The site on this protein adenylyltransferase posed a problem of mixed chemistry: lysines and arginines lay among acidic residues, hydrophobic side chains and exposed backbone. An antibody Fv had to accommodate them all at once.

The target sequence was: MTVPHNPDAKTYRNKLREMLPQLKDQYNVKYIGLFGSYIRGEQTPESDLDILVEFSKTPTLLQFIDLENHLSDNLGIKVDLVMKDSLKPNIGKHILSEVRTV

The starting antibody was: VH: EVQLVESGGGVVQPGRSLRLSCAASGFAFDVFDMHWVRQAPGKGPEWVAVINDDGTTTHSADSVKGRFTISRDNSFNTLYLQMNSLGPEDTAVYYCARDNGIEKGGKYSYYLAFWGQGTLVTVSS VL: QSVLTQPPSVSGAPGQRVTISCTGSSSNIGAGNSVHWYQQLPGRAPKLLIFDNNIQSSGVPDRFSGSKSGTSASLAITGLQTEDEAYYYCQSSDDSLGGVVFGGGTKVTVL

In silico complex, binder last:
Amino acid sequence: MTVPHNPDAKTYRNKLREMLPQLKDQYNVKYIGLFGSYIRGEQTPESDLDILVEFSKTPTLLQFIDLENHLSDNLGIKVDLVMKDSLKPNIGKHILSEVRTV
Amino acid sequence: EVQLVESGGGVVQPGRSLRLSCAASGFAFDVFDMHWVRQAPGKGPEWVAVINDDGTTTHSADSVKGRFTISRDNSFNTLYLQMNSLGPEDTAVYYCARDNGIEKGGKYSYYLAFWGQGTLVTVSS
Amino acid sequence: QSVLTQPPSVSGAPGQRVTISCTGSSSNIGAGNSVHWYQQLPGRAPKLLIFDNNIQSSGVPDRFSGSKSGTSASLAITGLQTEDEAYYYCQSSDDSLGGVVFGGGTKVTVL
């Protein structure tokens, strides 16, 4: 019998660390960090995992969606992938002040 | 909201020991490095020690090395500072602080986004 | 004494601009390490004001700005207000000491 688990920020951060070589080599990820409810300790079982990303080469829209789906599938949670370069100044200050590098 | 609450300060005689605690809430404690920083009356802050997120790596200022030990218990979201062989020069407000370090160009830069209210340690004969 | 050097005090009238210098060395700011700034109101803990040289922390007004060049950094406060009267500390990392280093602090007085 399996008991449902609600992984925490530490668990997802560790899983993402294991994926770093693939993310860098296959998806051109330069930086990846966690923010949002999981970092604030406010997550629920329905919460998305908010991920901030920077790329060494700007992806196409399809490549970005592919990465978001790849992360969601491998982590088993809906990932909300956000590009650092797309942040508006005020919202960006909030995210950058709380983000935890993977 | 991020909260850091220090406790365990007080008045002690020189040569004695004291253990400080910092209770953390409002964030995922076990993914952040944590610091102790102290501030003597009328002086600027002085960094004391850092411990990484899982507690396996620590580093302390030369002024306290060998006497102070930083530790953490991630199951209780608590940071500790064990202070041994206290002297008058250790009199200060002790702050617990959360590290939001930045990696740039292969270098880490530590900055302390959140601080507790502090706990006063007075070493007096 | 303090690894990073700051003037002990600066003053200005309301509405004026003041700057606070922070001078380090080749082992900290001069090594390319970022500078961060903290505001400390009387009886309170320090509060992060500027991080990574020039980024305002959440809730910090745009009239606070930071810059870094060579071995030095600067905090500028424009449109000085009475509530800005506080101590300000710069902070960096030091490669030789392997840790965090602070300035001795600058008291800003609003005339």

I'll mark heavy-chain residues H: and light-chain residues L:, leaving target residues unprefixed. Numbering is sequential along each chain, not an antibody scheme. The structures came from modelling and the binding effects from scoring those models, so nothing was measured. Mutations came in threes, which kept any one from taking the credit or blame.

## Variant 1

We began with H:G26R, H:D30F and H:F32Y. H:G26 had grazed R40, H:D30 had met K10 close to the like-charged D8, and H:F32 had rested against I39 and R100.

The predicted outcome for target engagement was a large loss. No reliable pose emerged; perhaps the added bulk crowded CDR-H1.

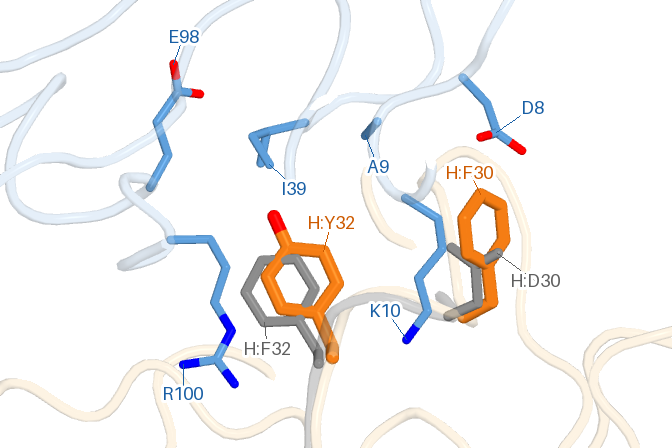
H:D30F and H:F32Y overlaid on the earlier pose near K10, I39 and R100, with old side chains gray, new ones orange and target residues blue. Each close-up shows one of several predicted models, with close polar atoms joined by dashes; the text counts only contacts that most of the models share.

## Variant 2

Next came H:A28G, H:V31H and L:S58D. H:A28 had packed against I39 and paired backbones with it, H:V31 had nestled among A9, K10, R13 and R100, and L:S58 had brushed H94 and S97.

Bottom line: much poorer predicted binding. The model couldn't settle the complex. Glycine may have loosened the loop, or histidine overfilled valine's niche.

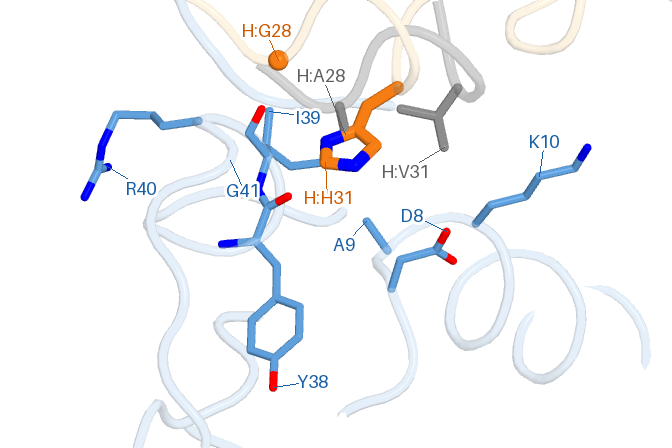
H:V31H and H:A28G near A9, K10 and I39.

## Variant 3

Let's talk about H:D33A, H:L112F and H:A113G. Only H:D33 had held a steady contact, a salt bridge to R100.

The set badly hurt modelled binding, leaving the pose uncertain. Alanine could not pair with arginine, a plausible cause.

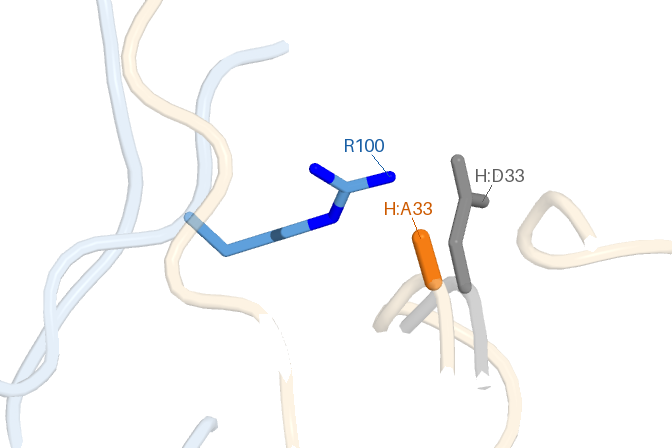
H:D33A beside R100.

## Variant 4

H:I102E, H:E103P and H:Y111R all fell in CDR-H3. The first two positions had lacked lasting contacts, and H:Y111 had only skimmed L96.

Predicted affinity increased, and this became the running best. H:E102 formed a salt bridge with K84, and both packed against and hydrogen-bonded to Y31. H:P103 lay against Y31 and T101, H:R111 bonded to the L96 backbone, and L:S58 gained a backbone hydrogen bond with S97. The loop had apparently found a second foothold, perhaps stiffened by proline.

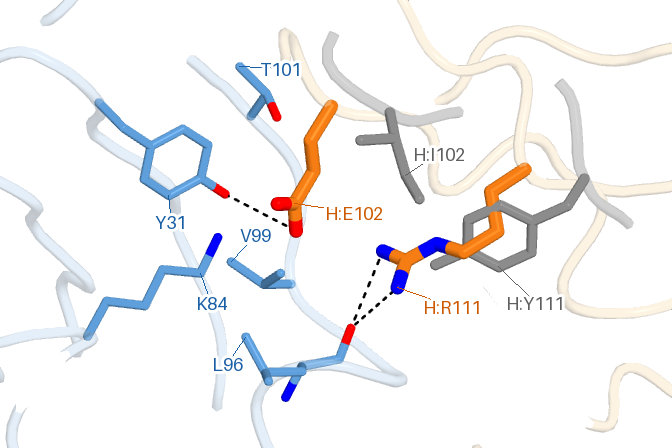
H:I102E and H:Y111R with Y31, K84 and L96.

## Variant 5

On that new base came H:A28W, H:D33E and H:E102L, altering the backbone partner of I39 and the salt-bridge partners of R100 and K84.

Carrying these, the binder was predicted to bind far worse than the running best. With no dependable structure, I could only suspect tryptophan's bulk or disturbed charge pairs.

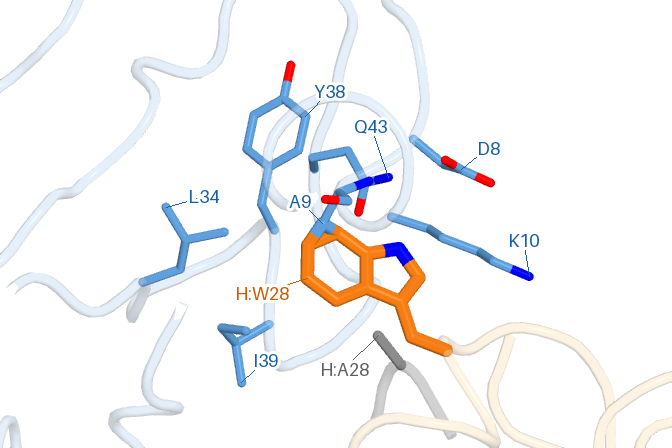
H:A28W near Y38 and I39.

## Variant 6

Here we had H:A28L, L:F51K and L:S57E. H:A28 had bonded to I39, framework residue L:F51 had leaned on L96, and L:S57 had grazed K93 and S97.

The computed outcome was a steep loss, without a convincing pose. Lysine was probably a poor neighbour for the greasy L96.

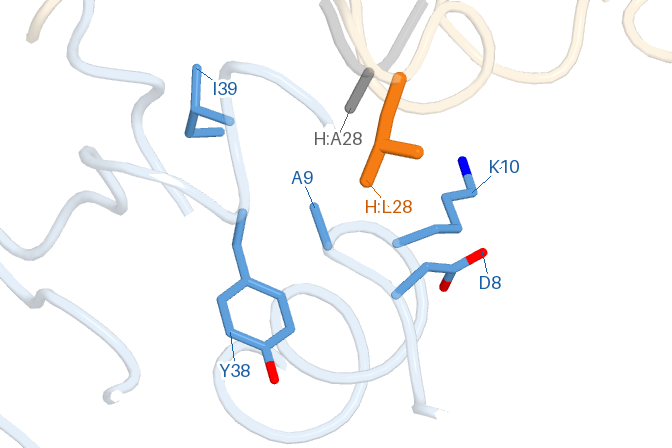
H:A28L overlaid on the earlier pose near Y38 and I39.

## Variant 7

Now consider H:V31I, H:Y108L and L:D95S. H:V31 had sat against A9, K10 and R13, both it and H:Y108 had hydrogen-bonded to R100, and L:D95 had made no steady contact.

Bottom line: poorer predicted binding. H:I31 added packing on R100 and a bond to R13, but H:L108 and L:S95 held nothing. H:E102 left Y31 for T101, which H:P103 released. These trades didn't clearly explain the decline.

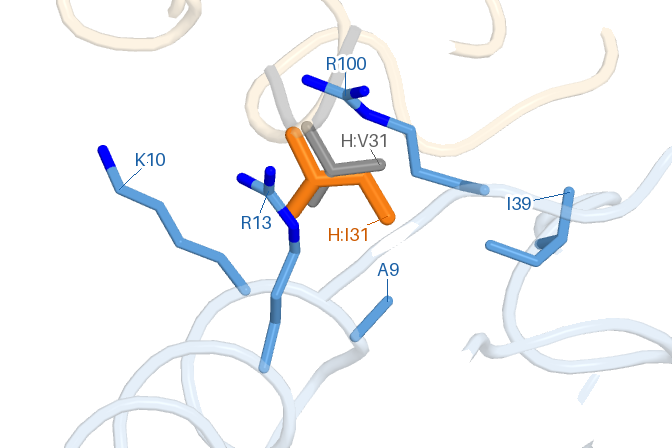
H:V31I among A9, K10, R13 and R100.

## Variant 8

Let's turn to H:G26L, H:V31D and H:P103S. The old residues had respectively brushed R40, filled the niche by A9, and pressed on Y31 and T101.

The combination greatly hurt predicted binding, and placement became unreliable. Despite nearby positive charges, aspartate may have been unable to replace valine's nonpolar packing.

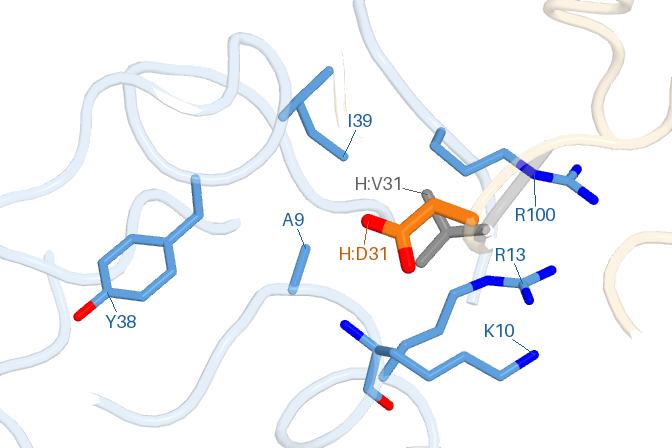
H:V31D overlaid on the earlier pose near A9, K10 and R13.

## Variant 9

H:Y108I, L:F51W and L:S57A replaced a hydrogen-bond partner of R100, the ring on L96, and a serine skimming K93 and S97.

Predicted affinity was roughly maintained, and the running best stayed. Tryptophan still covered L96, suggesting another aromatic could serve, while H:I108 and L:A57 made no lasting contact. H:A28 and H:V31 gained packing on I39 and R100. CDR-H3 shifted much as in variant 7, so that shift alone seemed not to explain the earlier decline.

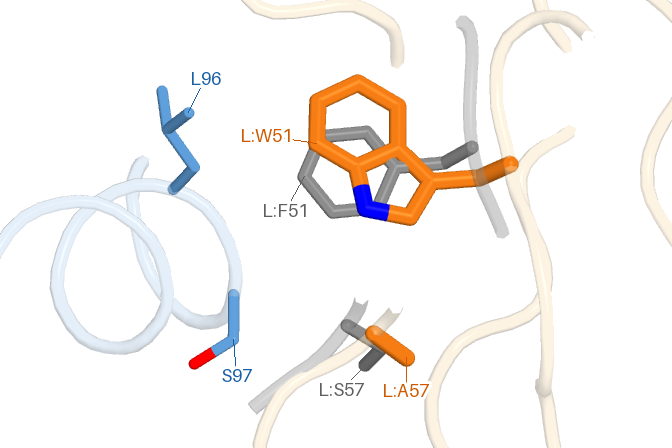
L:F51W and L:S57A beside L96 and S97.

## Variant 10

Then came H:F32Q, H:D53V and H:Y108Q. H:F32 had covered I39 and R100, H:D53 now bridged R13 and R17, and H:Y108 had bonded to R100.

With these, the binder was expected to bind far worse. No trustworthy pose remained, plausibly because both aromatic packing and an arginine-facing acid were gone.

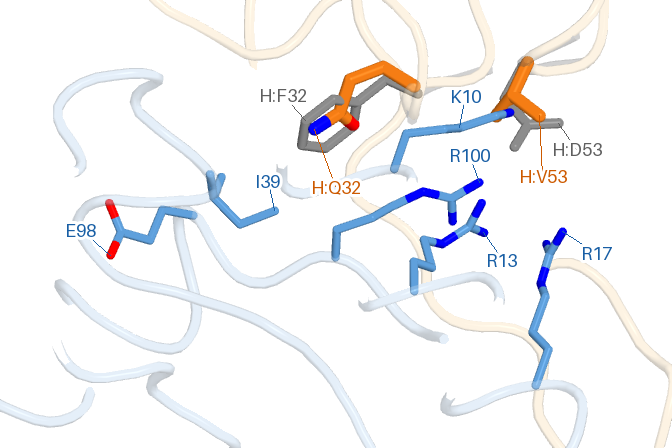
H:F32Q and H:D53V overlaid on the earlier pose near R13, R17, I39 and R100.

## Variant 11

H:E102N, H:P103L and L:S57P changed the pair contacting Y31, K84 and T101, plus the serine near K93 and S97.

The modelled outcome was a heavy loss, with the docking unresolved. Removing the acid and the proline may have undone the CDR-H3 foothold.

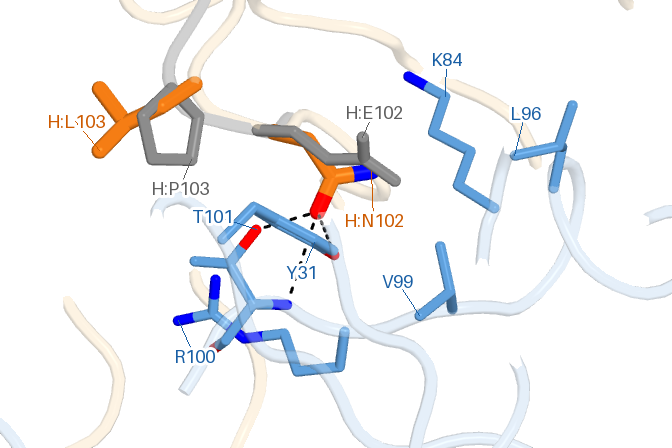
H:E102N and H:P103L near Y31, K84 and T101.

## Variant 12

Take H:F27D, H:D53E and H:R111V. H:F27 had lightly touched I39, R40 and G41, H:D53 had paired with R13 and R17, and H:R111 had bonded to the L96 backbone.

Bottom line: far poorer computed binding, and no firm pose. Valine's side chain could not hydrogen-bond, and glutamate, though still acidic, may have overreached.

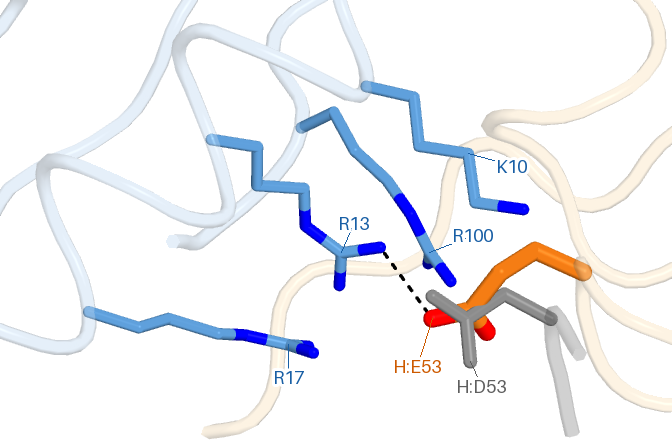
H:D53E with R13 and R17.

## Variant 13

Let's look at H:V31I, H:P103L and the reversion H:R111Y. The old residues had met the A9 niche, Y31 and T101, and the L96 backbone, respectively.

Together they sharply hurt predicted binding, leaving the geometry in doubt. H:V31I had kept a pose in variant 7, so I suspected the CDR-H3 mutations more.

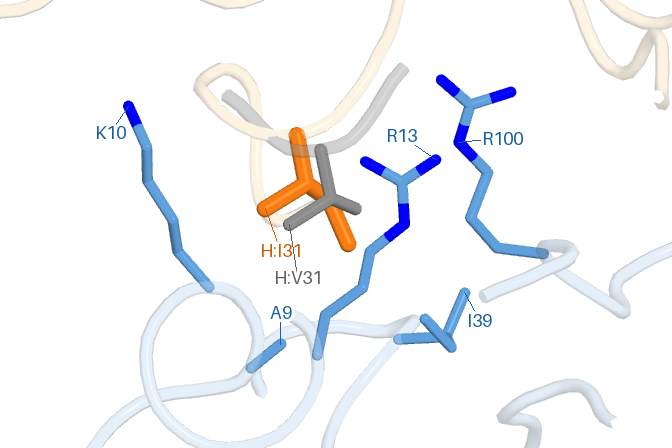
H:V31I near A9, K10, R13 and R100.

## Variant 14

H:D33E and H:Y108F altered two partners of R100, while L:S57Y enlarged the serine beside K93 and S97.

Predicted affinity decreased greatly, and no clear arrangement emerged. Variant 9 had tolerated losing the H:Y108 hydroxyl, which pointed toward the longer acid or the bulky new tyrosine.

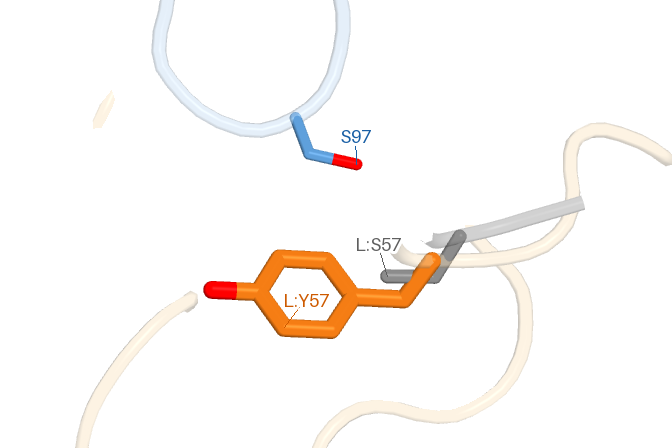
L:S57Y beside S97.

## Variant 15

Next were H:N100L, H:G101N and L:F51M. H:N100 had bonded to the S97 backbone, H:G101 had skimmed R100 and T101, and L:F51 had covered L96.

Carrying them, the binder was predicted to bind much worse, and couldn't be placed reliably. Leucine lacked asparagine's hydrogen-bonding amide, one possible reason.

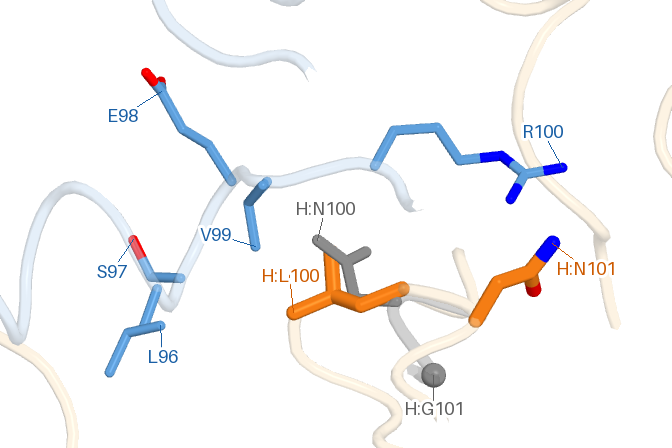
H:N100L and H:G101N near S97, R100 and T101.

## Variant 16

Now take H:K104G, L:S58M and L:S93D. Only L:S58 had held a steady contact, through a backbone hydrogen bond with S97.

The predicted outcome was a large improvement, giving a new running best. L:M58 kept that bond and added packing on H94. H:G104 just brushed Y31, E54 and K84, and L:D93 had no steady partner. H:V31 and H:N100 gained backbone-mediated bonds to R13 and E98. H:E102 switched to a backbone bond with Y31, while H:P103 released T101. Methionine's reach probably helped, and glycine may have let CDR-H3 settle closer.

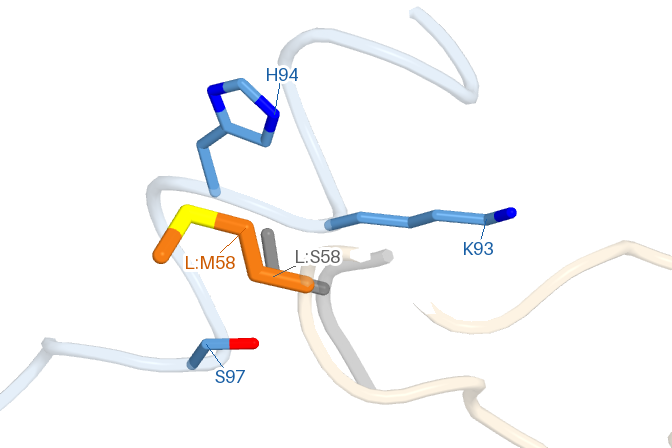
L:S58M with K93, H94 and S97.

## What the target wanted

The best design overall combined variants 4 and 16, and was predicted to bind far better than the start, with a confidently modelled interface.

Its sequence was: VH: EVQLVESGGGVVQPGRSLRLSCAASGFAFDVFDMHWVRQAPGKGPEWVAVINDDGTTTHSADSVKGRFTISRDNSFNTLYLQMNSLGPEDTAVYYCARDNGEPGGGKYSYRLAFWGQGTLVTVSS VL: QSVLTQPPSVSGAPGQRVTISCTGSSSNIGAGNSVHWYQQLPGRAPKLLIFDNNIQSMGVPDRFSGSKSGTSASLAITGLQTEDEAYYYCQSDDDSLGGVVFGGGTKVTVL

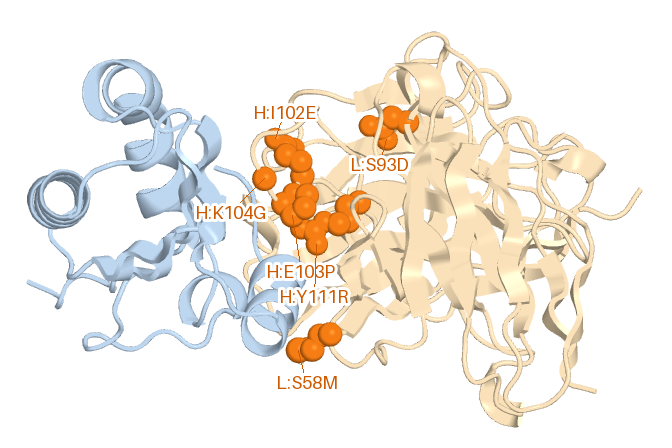
The final complex, target pale blue and binder pale orange, with side chains differing from the start as orange spheres.

The predictions favored acids facing the basic residues: H:D33 at R100, H:D53 at R13 and R17, and L:D62 at K93. They favored a small H:A28 against the I39 backbone, a compact nonpolar H:V31, aromatics at H:F32 and L:F51, and methionine at L:58 against H94.

In CDR-H3, they favored side-chain donors, H:N100 and H:R111, along the backbone from L96 to V99. H:E102, H:P103 and H:G104 accompanied a loop that ultimately gripped Y31, T101, K84 and, through H:G105, E54, mostly by backbone bonds.

With the caution that no mutation was tested alone, the predictions argued against crowding CDR-H1, lengthening or removing the arginine-facing aspartates, putting charge against L96, and replacing H:P103 or those CDR-H3 donors.